# Editing an Antibody Fv against a Bacterial Carrier Domain

The target is a bacterial carrier domain-containing protein.

Target sequence: MTEILLKIINEILDRNGKESLQTLDVQLSLRNDLGFDSLDLAVLTVKIEDQFGIDIFQNGIVDKVYEIINVVSRSE

Starting antibody Fv, with heavy chain variable domain (HC) and light chain variable domain (LC), each numbered sequentially from 1: VH: QVQLVQSGAEVKETGESLNISCKVSGNDLYLFWLSWVRQMPGNGLEWMGRIDLDDLKINYRPSFQGHVTISADKSTSTAYLQWRSLKASDTAMYYCARSTMYLLENSGLIAIIDIWGQGTMVTVSS VL: EIVMTQSPLTLPVTPGAPASISCRSSQSLVDDDGANLLDWYLQKPGQSPQLLIYLASLRASGVPDRFSGSGSGTDFTLKISRVEAEDVGVYYCMQDLKLGDFGQGTRLEIK

Modelled complex:
């Protein structure tokens, strides 16, 4: 399940002209470390919903990568 | 930033009990694995065991199981390494160390030990 | 337990020269998805260990590019392209596939 999450994040980084990551520390911030703006977060939400059937913002603000993992893990 | 702050050095005698601590600051405990590592004087590093600070599950290296107790208090974000009865051979430096969790494509999550406490020197005299 | 064997155990090096440290494991460190779960640590005199290389070949944050890791399966190598005085210390490999096991260490010295 989590094996495709970095792929989704890398697709958004690629759209922003940034290099793909080989690894991603789950403590990093989507906004402050990966540079995601509001549009990037909206794209992320759609990609996560398409893949996992989950709205990651349903229970509040998500910013740390591990927060996405937490939401995905609990809905499984 | 995550910091691991260990309790101070201990000078003990054989047969005494001991509890040393490792306090975690600056982080959410989700996906938080903490290992204890022993370094006997003049020797290398030995992995002793780990605890998941979220669900409190413990894995021991078999050679240490029954000789030490690993535990944690989730409310204080503190892990412990405990001896019921110290031996002279327990004289060593003890480190706590946290695994950082990384996402990889295809492999999902992996745990890499990368954040270390300052160490707690334990000296046990007979 | 996975036995981790390092060689050499002591490595005297002239400043500016390259250095190479070998680590062999008693069983493959490749996980189900092809990752090599082998890390390298440096313990400088009087300090806690610090991570240098993870997943056999990836440099940890802040580690100079003169450090590189390679290998797969059971045979791994740490290389320092140009040894500096600050590189003195003991180098350990560690496997993450099954709990954890360190190698016995390689002490790097300036001669």
């Amino acid at each position: 399940m989590t094996e495709i999450l970095l792929k989704i994040i890398n697709e958004i980084l690629d759209r922003n002209g940034k290099e793909s990551l080989q690894t991603l520390d789950v403590q990093l911030s989507l906004r402050n470390d990966l540079g995601f703006d509001s549009l990037d977060l909206a794209v992320l939400t759609v990609k996560i919903e398409d893949q996992f059937g989950i709205d990651i913002f349903q229970n509040g603000i998500v910013d740390k990568v591990y927060e996405i993992i937490n939401v995905v893990s609990r809905s499984e | 930033q995550v910091q691991l702050v260990q309790s101070g050095a201990e000078v003990k005698e054989t047969g005494e009990s001991l509890n040393i601590s490792c306090k975690v600051s600056g982080n959410d405990l989700y996906l938080f694995w903490l290992s204890w590592v022993r370094q006997m004087p003049g020797n290398g590093l030995e992995w002793m065991g780990r605890i998941d600070l979220d669900d409190l599950k413990i894995n021991y290296r078999p050679s240490f199981q029954g000789h030490v107790t690993i535990s944690a208090d989730k409310s204080t974000s503190t892990a412990y390494l405990q001896w019921r009865s110290l031996k002279a051979s327990d004289t060593a430096m003890y480190y706590c160390a946290r695994s950082t969790m990384y996402l990889l494509e295809n492999s999902g999550l992996i745990a890499i030990i990368d954040i270390w406490g300052q160490g707690t020197m334990v000296t046990v005299s007979s | 337990e996975i036995v981790m064997t390092q060689s050499p155990l002591t490595l005297p090096v002239t400043p500016g020269a390259p250095a190479s440290i070998s680590c062999r494991s008693s069983q493959s460190l490749v996980d189900d998805d092809g990752a090599n779960l082998l890390d390298w640590y440096l313990q400088k005199p009087g300090q806690s260990p610090q991570l240098l290389i993870y997943l056999a070949s990836l440099r940890a944050s802040g580690v100079p590019d003169r450090f590189s890791g390679s290998g797969s399966g059971t045979d791994f190598t740490l290389k320092i392209s140009r040894v500096e005085a600050e590189d003195v210390g003991v180098y350990y490999c560690m496997q993450d596939l099954k709990l954890g096991d360190f190698g016995q260490g390689t002490r790097l010295e300036i001669k």

Every structure and every binding outcome below is a computer prediction, not a measurement.

## 1. LC Leu58 to Phe

The thing to know about LC Leu58 to Phe is that it is predicted to leave the interaction with the target about as it was. The starting design stays the best design so far. In CDR-L2, Leu58 only grazes target Gln22 and Thr23, while Phe58 packs against both. Meanwhile HC Tyr102 loses its packing on Thr23. The larger aromatic side chain gains contact, but that loss may offset it.

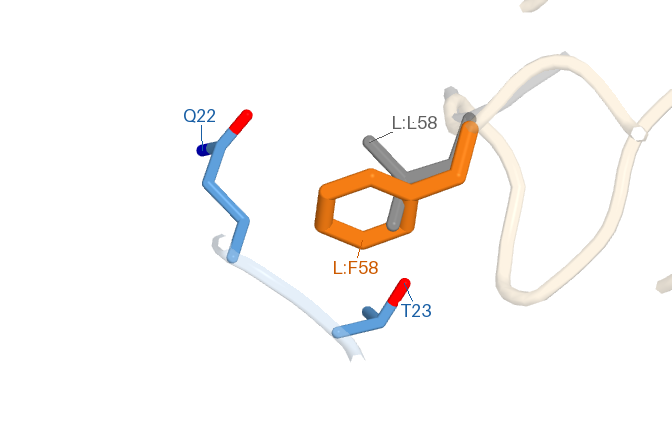
LC Leu58 to Phe beside target Gln22 and Thr23, with the old side chain gray, the new one orange and the target's residues blue. These views use one predicted model apiece and draw its polar contacts as dashes; only those that persist from model to model count as bonds in the text.

## 2. HC Met101 to Leu, Tyr102 to Leu and Glu105 to Val

Computed for HC Met101 to Leu, Tyr102 to Leu and Glu105 to Val together: tighter predicted binding to the target. This mutant becomes the best design so far. All three edits sit in CDR-H3. Leu101 keeps Met101's backbone-to-backbone hydrogen bond with target Val26 and its packing there. Leu102 keeps Tyr102's contact with Asp25 but gives up Thr23 and Leu24. Val105 loses Glu105's hydrogen bond to Asn10, stays packed on Leu6 and Lys7, and adds Gln22. An uncharged, greasy side chain plausibly suits Leu6 better, though the trial cannot say which edit helps.

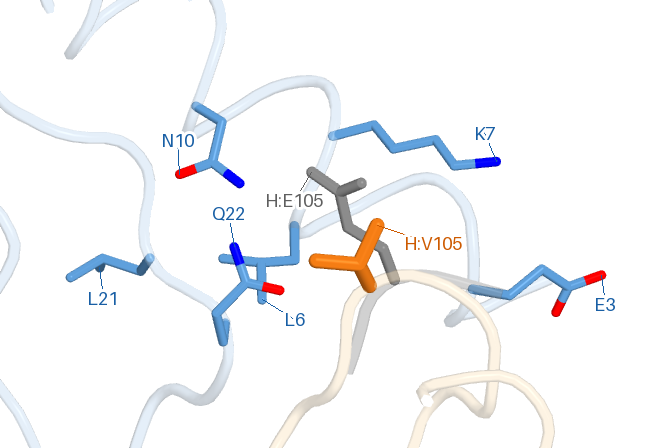
HC Glu105 to Val near target Leu6, Lys7, Asn10 and Gln22.

## 3. HC Leu109 to Thr

The HC Leu109 to Thr mutant is predicted to show far weaker binding than the best design so far, which therefore stands. Leu109, late in CDR-H3, packs on target Ile69. With Thr109 the prediction no longer settles on a trustworthy placement, so its contacts cannot be read. A likely reason is that Thr is smaller and more polar, a poorer match for greasy Ile69.

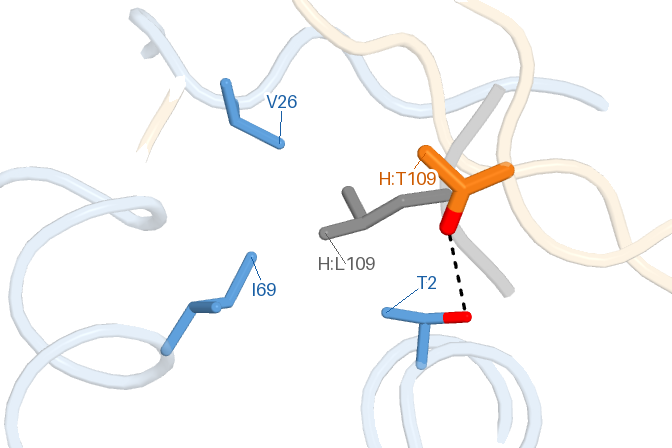
HC Leu109 to Thr near target Thr2, Val26 and Ile69.

## 4. HC Phe32 to Leu, Leu101 to Val and Leu104 to Gln

As far as binding the target goes, HC Phe32 to Leu, Leu101 to Val and Leu104 to Gln are, in combination, predicted to be strongly detrimental. The mutant is dropped. Before the edits, Phe32 in CDR-H1 has no lasting target contact. In CDR-H3, Leu101 pairs with target Val26 through the backbone and packs on it, and Leu104 packs on Thr23. Afterwards no reliable pose remains to compare. Val is shorter than Leu and may fill the space beside Val26 less well, but the three edits cannot be separated.

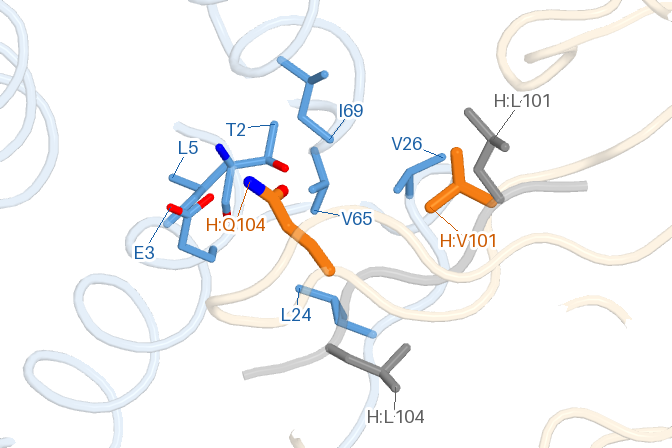
HC Leu101 to Val and Leu104 to Gln, laid onto the earlier design's pose, near target Leu24, Val26 and Ile69.

## 5. HC Leu31 to Arg, Arg98 to Leu and Leu104 to Ile

Engineered into the best design so far, HC Leu31 to Arg, Arg98 to Leu and Leu104 to Ile together are predicted to loosen binding to the target. They are not carried forward. In CDR-H1, Arg31 loses Leu31's packing on target Asn70; in CDR-H3, Leu98 loses Arg98's faint touch on Gln27. Ile104 leaves Thr23 for Thr2, Leu6, Leu24, Val26 and Ile69, and forms a backbone-to-backbone hydrogen bond with Leu24. The whole pose shifts: Leu102 takes over Leu101's contacts with Val26 and gives up Asp25. The added greasy contact evidently does not compensate in the prediction, perhaps because the earlier arrangement is disrupted.

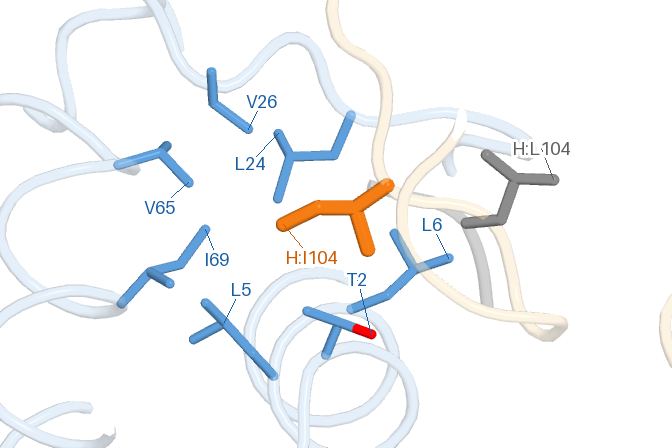
HC Leu104 to Ile near target Thr2, Leu6, Leu24, Val26 and Ile69.

## 6. HC Leu29 to Val, Thr100 to Lys and Leu104 to Thr

If HC Leu29 to Val, Thr100 to Lys and Leu104 to Thr are engineered into this binder, the target is predicted to find it a tighter partner. This mutant is now the best design so far. Position 29, in CDR-H1, has no steady contact before or after. In CDR-H3, Lys100 lightly touches target Asp25, where Thr100 also brushed Gln27. Thr104 swaps Leu104's packing on Thr23 for light touches on Glu3, Leu6, Gln22 and Thr23. Leu102 gains Thr23, while Leu109 loses Ile69. A small, polar side chain at 104 may suit these mostly polar neighbors, but no single edit earns the credit.

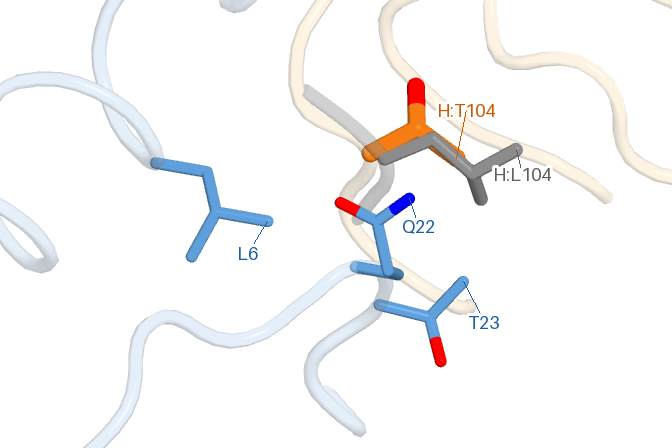
HC Leu104 to Thr near target Leu6, Gln22 and Thr23.

## 7. HC Asp28 to Ile, Leu102 to Phe and Thr104 to Val

The thing to know about HC Asp28 to Ile, Leu102 to Phe and Thr104 to Val is that together they are predicted to weaken the interaction with the target. The best design so far is unchanged. In CDR-H1, Asp28 packs on target Gln27 and Tyr66 and hydrogen-bonds to Tyr66; Ile28 keeps no steady contact. In CDR-H3, Phe102 exchanges Thr23 for Leu24 while holding Asp25, and Val104 packs on Thr23. Lys100 even gains a salt bridge with Asp25. One plausible cost is at 28, since Ile's side chain cannot hydrogen-bond.

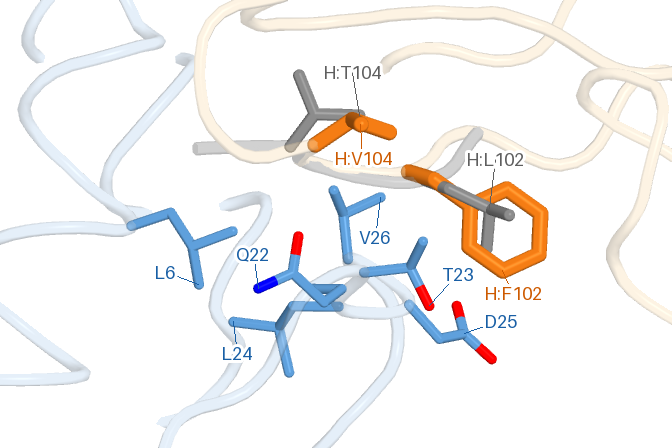
HC Leu102 to Phe and Thr104 to Val near target Thr23, Leu24 and Asp25.

## 8. HC Phe32 to Tyr, Trp33 to Gln and Leu56 to Ser

Computed for HC Phe32 to Tyr, Trp33 to Gln and Leu56 to Ser together: tighter predicted binding to the target. The mutant is carried forward as the best design so far. Phe32, in CDR-H1, brushes target Gln27, and Tyr32 has no steady contact. Trp33 in CDR-H1 and Leu56 in CDR-H2 touch nothing steadily, nor do their replacements. The changes appear elsewhere: Tyr30 packs on Val26 and forms a backbone hydrogen bond to Gln27, and Leu109 packs on Thr2. Any benefit is therefore probably indirect.

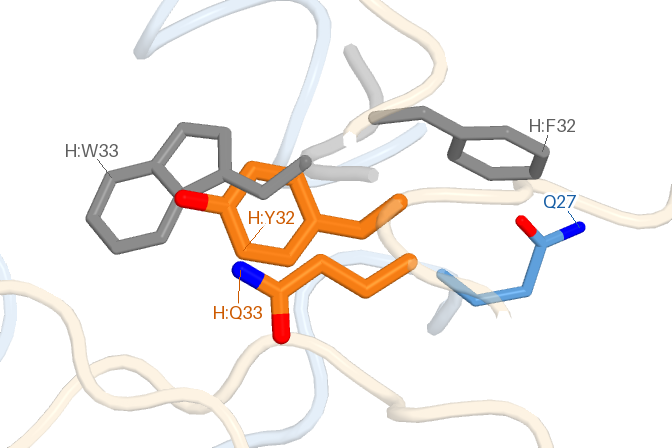
HC Phe32 to Tyr and Trp33 to Gln near target Gln27.

## 9. HC Asp28 to Ala, Tyr30 to Leu and Leu102 to Lys

The mutant with HC Asp28 to Ala, Tyr30 to Leu and Leu102 to Lys is predicted to show far weaker binding than the best design so far. It is set aside. In CDR-H1, Asp28 grazes target Gln27 and Lys64, while Tyr30 packs on Val26, Gln27 and Tyr66 and hydrogen-bonds to Gln27 through its backbone. In CDR-H3, Leu102 packs on Thr23 and Asp25. None of these contacts can be confirmed in the mutant, whose placement is unreliable. Losing Tyr30's aromatic ring may contribute, though the edits are tested only together.

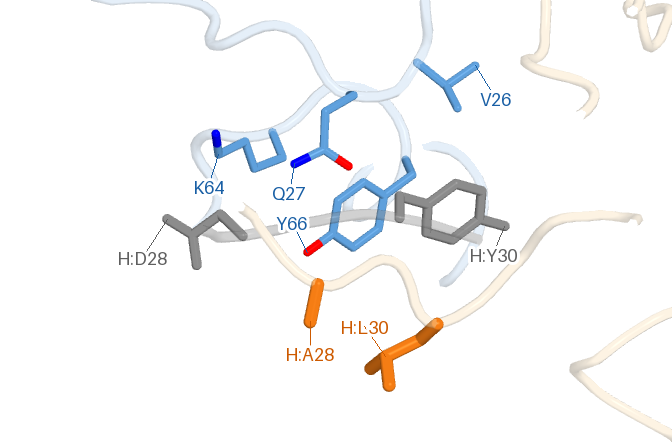
HC Asp28 to Ala and Tyr30 to Leu, laid onto the earlier design's pose, near target Val26, Gln27, Lys64 and Tyr66.

## 10. LC Ala35 to Asn

As far as binding the target goes, LC Ala35 to Asn is predicted to be beneficial. It joins the best design so far. Ala35, in CDR-L1, has no steady target contact; Asn35 hydrogen-bonds to target Gln22 and packs on it. HC Leu109 loses Thr2 in exchange. The likely reason is simple: Asn's polar side chain can hydrogen-bond with Gln22, and Ala's cannot.

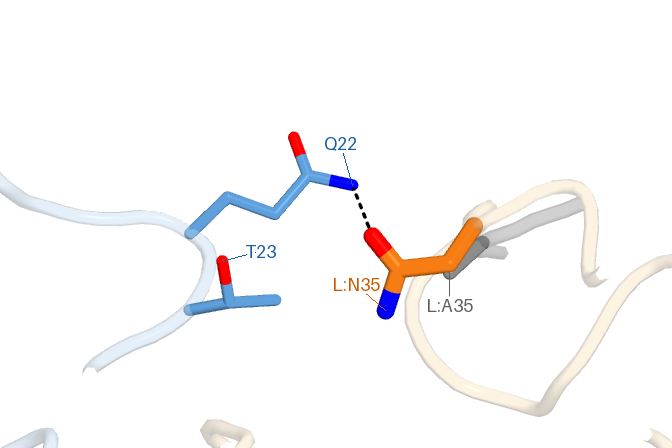
LC Ala35 to Asn near target Gln22 and Thr23, with the old binder laid onto the new pose.

## 11. HC Leu34 to Ile, Leu103 to Ile and Ser107 to Gly

Engineered into the best design so far, HC Leu34 to Ile, Leu103 to Ile and Ser107 to Gly together are predicted to loosen binding to the target greatly. They are rejected. Position 34, in CDR-H1, touches nothing steadily either way. In CDR-H3, Leu103 packs on target Leu5, Leu6 and Leu24; Ile103 drops Leu5 but reaches Thr2, Val26 and Ile69, keeping the backbone-to-backbone bond with Leu24. Gly107 grazes Thr2 and Glu3. LC Asn35 loses Gln22 altogether, and that lost hydrogen bond may be part of the cost.

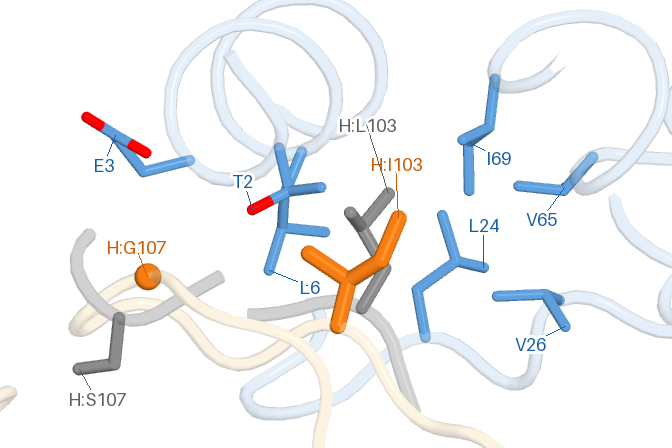
HC Leu103 to Ile and Ser107 to Gly near target Thr2, Glu3, Leu6, Leu24 and Ile69.

## 12. HC Leu103 to Asn

If HC Leu103 to Asn is engineered into this binder, the target is predicted to find it a much looser partner. The best design so far stays in place. Leu103 packs among target Leu5, Leu6 and Leu24 and pairs with Leu24 through the backbone. With Asn103, no dependable pose emerges. A polar side chain is probably a poor fit for this greasy cluster.

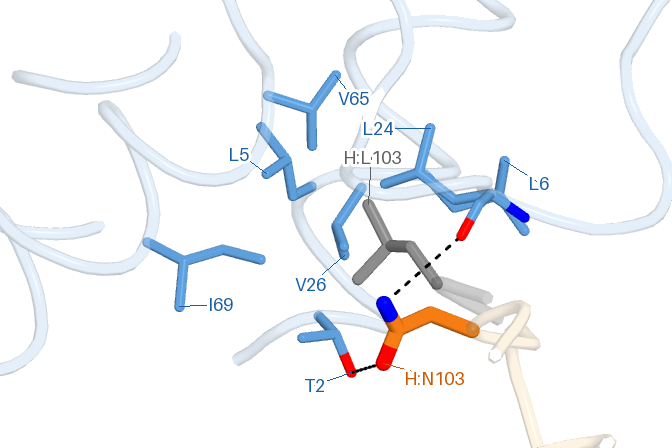
HC Leu103 to Asn near target Leu5, Leu6 and Leu24.

## 13. HC Ser99 to Gly, HC Leu103 to Ile and LC Gly100 to Pro

The thing to know about HC Ser99 to Gly, HC Leu103 to Ile and LC Gly100 to Pro is that together they are predicted to weaken the interaction with the target severely. None is kept. Neither HC 99 in CDR-H3 nor LC 100 in CDR-L3 has a steady contact before or after. Ile103 gives up target Leu5, adds Thr2 and Val26, and retains Leu6, Leu24 and the backbone bond. HC Lys100 gains a salt bridge with Asp25, yet LC Asn35 again loses Gln22, which may contribute to the predicted loss.

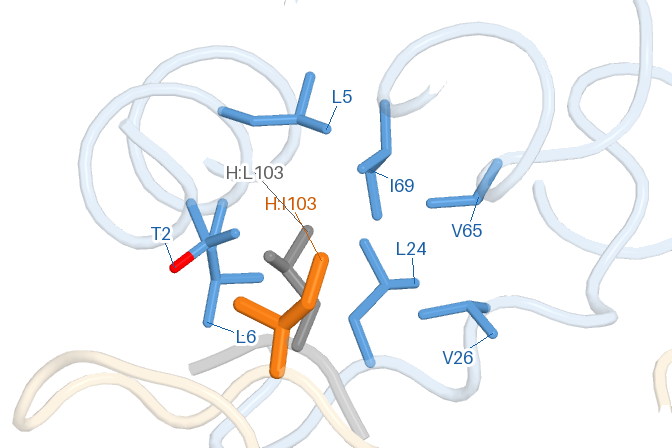
HC Leu103 to Ile near target Thr2, Leu5, Leu6, Leu24 and Val26.

## 14. HC Leu101 to Ile, Leu102 to Ala and Leu103 to Phe

Computed for HC Leu101 to Ile, Leu102 to Ala and Leu103 to Phe together: a far looser predicted hold on the target. The best design so far remains. These neighbors in CDR-H3 hold Val26 (Leu101), Thr23 and Asp25 (Leu102), and Leu5, Leu6 and Leu24 (Leu103) on the target. The mutant has no trustworthy pose. Ala102 is much smaller than Leu and may leave a gap, but the blame cannot be divided.

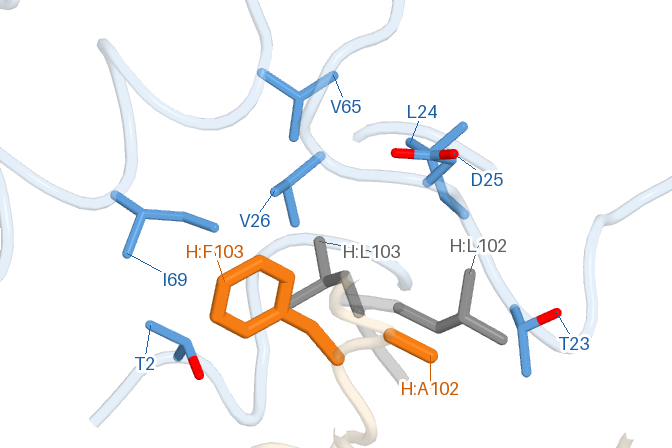
HC Leu102 to Ala and Leu103 to Phe, laid onto the earlier design's pose, near target Thr23, Leu24, Asp25 and Val26.

## 15. HC Asp28 to Asn, Leu31 to Ile and Leu102 to Trp

The mutant with HC Asp28 to Asn, Leu31 to Ile and Leu102 to Trp is predicted to show far weaker binding than the best design so far. It is not adopted. In CDR-H1, Asp28's light touches on target Gln27, Lys64 and Tyr66 vanish with Asn28, and position 31 has no steady contact either way. In CDR-H3, Trp102 keeps Thr23 and Asp25 and adds Leu24. HC Asp54 gains contacts with Asn70 and Arg74, but LC Asn35 loses Gln22. Removing Asp28's negative charge near Lys64 may hurt.

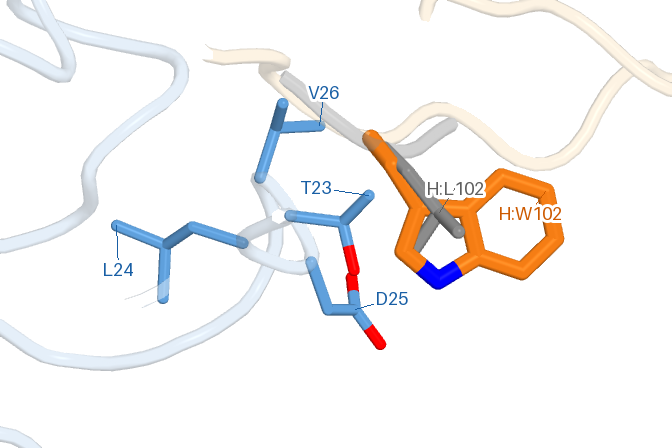
HC Leu102 to Trp near target Thr23, Leu24, Asp25 and Val26.

## 16. HC Leu31 to Gly

As far as binding the target goes, HC Leu31 to Gly is predicted to be beneficial, and it becomes part of the best design so far. Leu31, in CDR-H1, has no steady target contact, whereas Gly31 forms a backbone hydrogen bond to target Gln27. Tyr32 now packs on Gln27, and Asp54 in CDR-H2 hydrogen-bonds to Asn70 and packs on it. Removing a bulky side chain may let the loop sit closer.

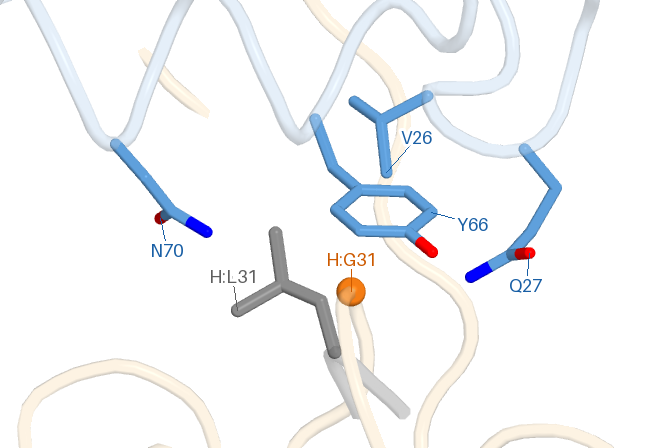
HC Leu31 to Gly near target Val26, Gln27, Tyr66 and Asn70.

## 17. HC Leu103 to Ile

Engineered into the best design so far, HC Leu103 to Ile is predicted to loosen binding to the target. The edit is not retained. Ile103 keeps Leu103's packing on target Leu5, Leu6 and Leu24 and its backbone-to-backbone bond with Leu24, while Leu102 gains Leu24. These contacts do not explain the decline.

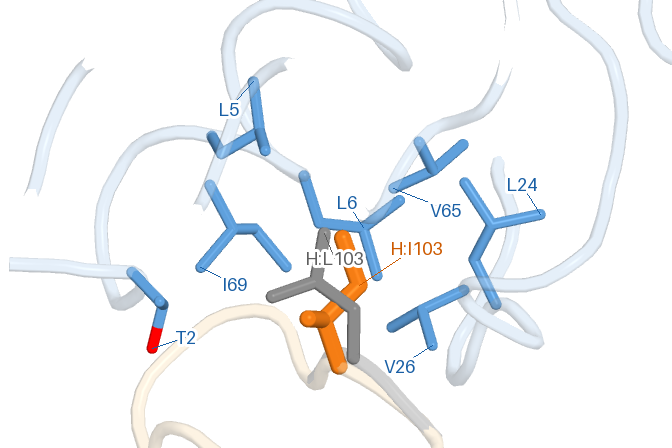
HC Leu103 to Ile near target Leu5, Leu6 and Leu24.

## The overall best design

The overall best is the mutant from trial 16, predicted to bind far more tightly than the starting design.

Final sequence: VH: QVQLVQSGAEVKETGESLNISCKVSGNDVYGYQLSWVRQMPGNGLEWMGRIDLDDSKINYRPSFQGHVTISADKSTSTAYLQWRSLKASDTAMYYCARSKLLLTVNSGLIAIIDIWGQGTMVTVSS VL: EIVMTQSPLTLPVTPGAPASISCRSSQSLVDDDGNNLLDWYLQKPGQSPQLLIYLASLRASGVPDRFSGSGSGTDFTLKISRVEAEDVGVYYCMQDLKLGDFGQGTRLEIK

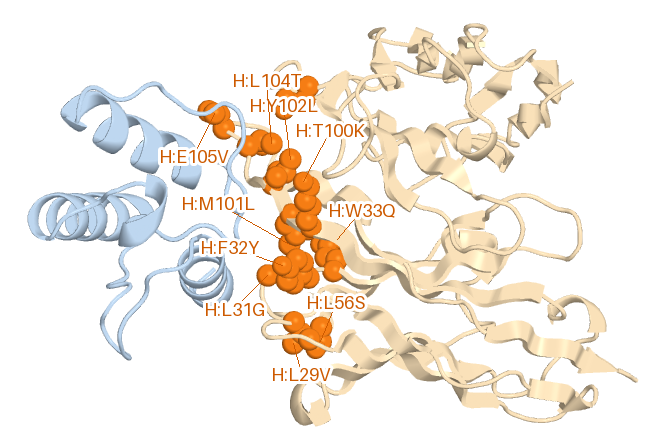
The whole final complex, with the target pale blue, the binder pale orange and the side chains that differ from the start as orange spheres.

## What this target wants from a binder

The predictions favor a greasy CDR-H3 core. HC Leu103 belongs among target Leu5, Leu6 and Leu24: alone, Ile is predicted to be worse and Asn far worse, while Phe fails in a combined trial. Leu101 sits at Val26, and Val or Ile there appears only in losing combinations. Leu102 serves Thr23 and Asp25; Phe, Lys, Ala and Trp all appear in losing sets, so greater bulk or added charge has no support here. Val105 packs on Leu6. Leu109 also looks worth keeping, since Thr is predicted to be far worse, although its contacts vary.

At HC 104, small, polar Thr is favored over Leu, Ile, Val or Gln, with the doubt that every comparison includes other edits.

Around the core, polar contacts matter. LC Asn35 hydrogen-bonds to Gln22, joined by a backbone bond from LC Asp33. In CDR-H1, Gly31 and Tyr30 offer backbone bonds to Gln27, and Tyr30 also packs on Tyr66. HC Asp54 reaches Asn70. Keeping Asp28 is prudent: Ile, Ala and Asn all occur in losing sets, though none is tested alone.

Avoid polar side chains in the leucine cluster, and do not judge an edit by contact gains alone: several mutants gain packing or a salt bridge and are still predicted to be looser partners.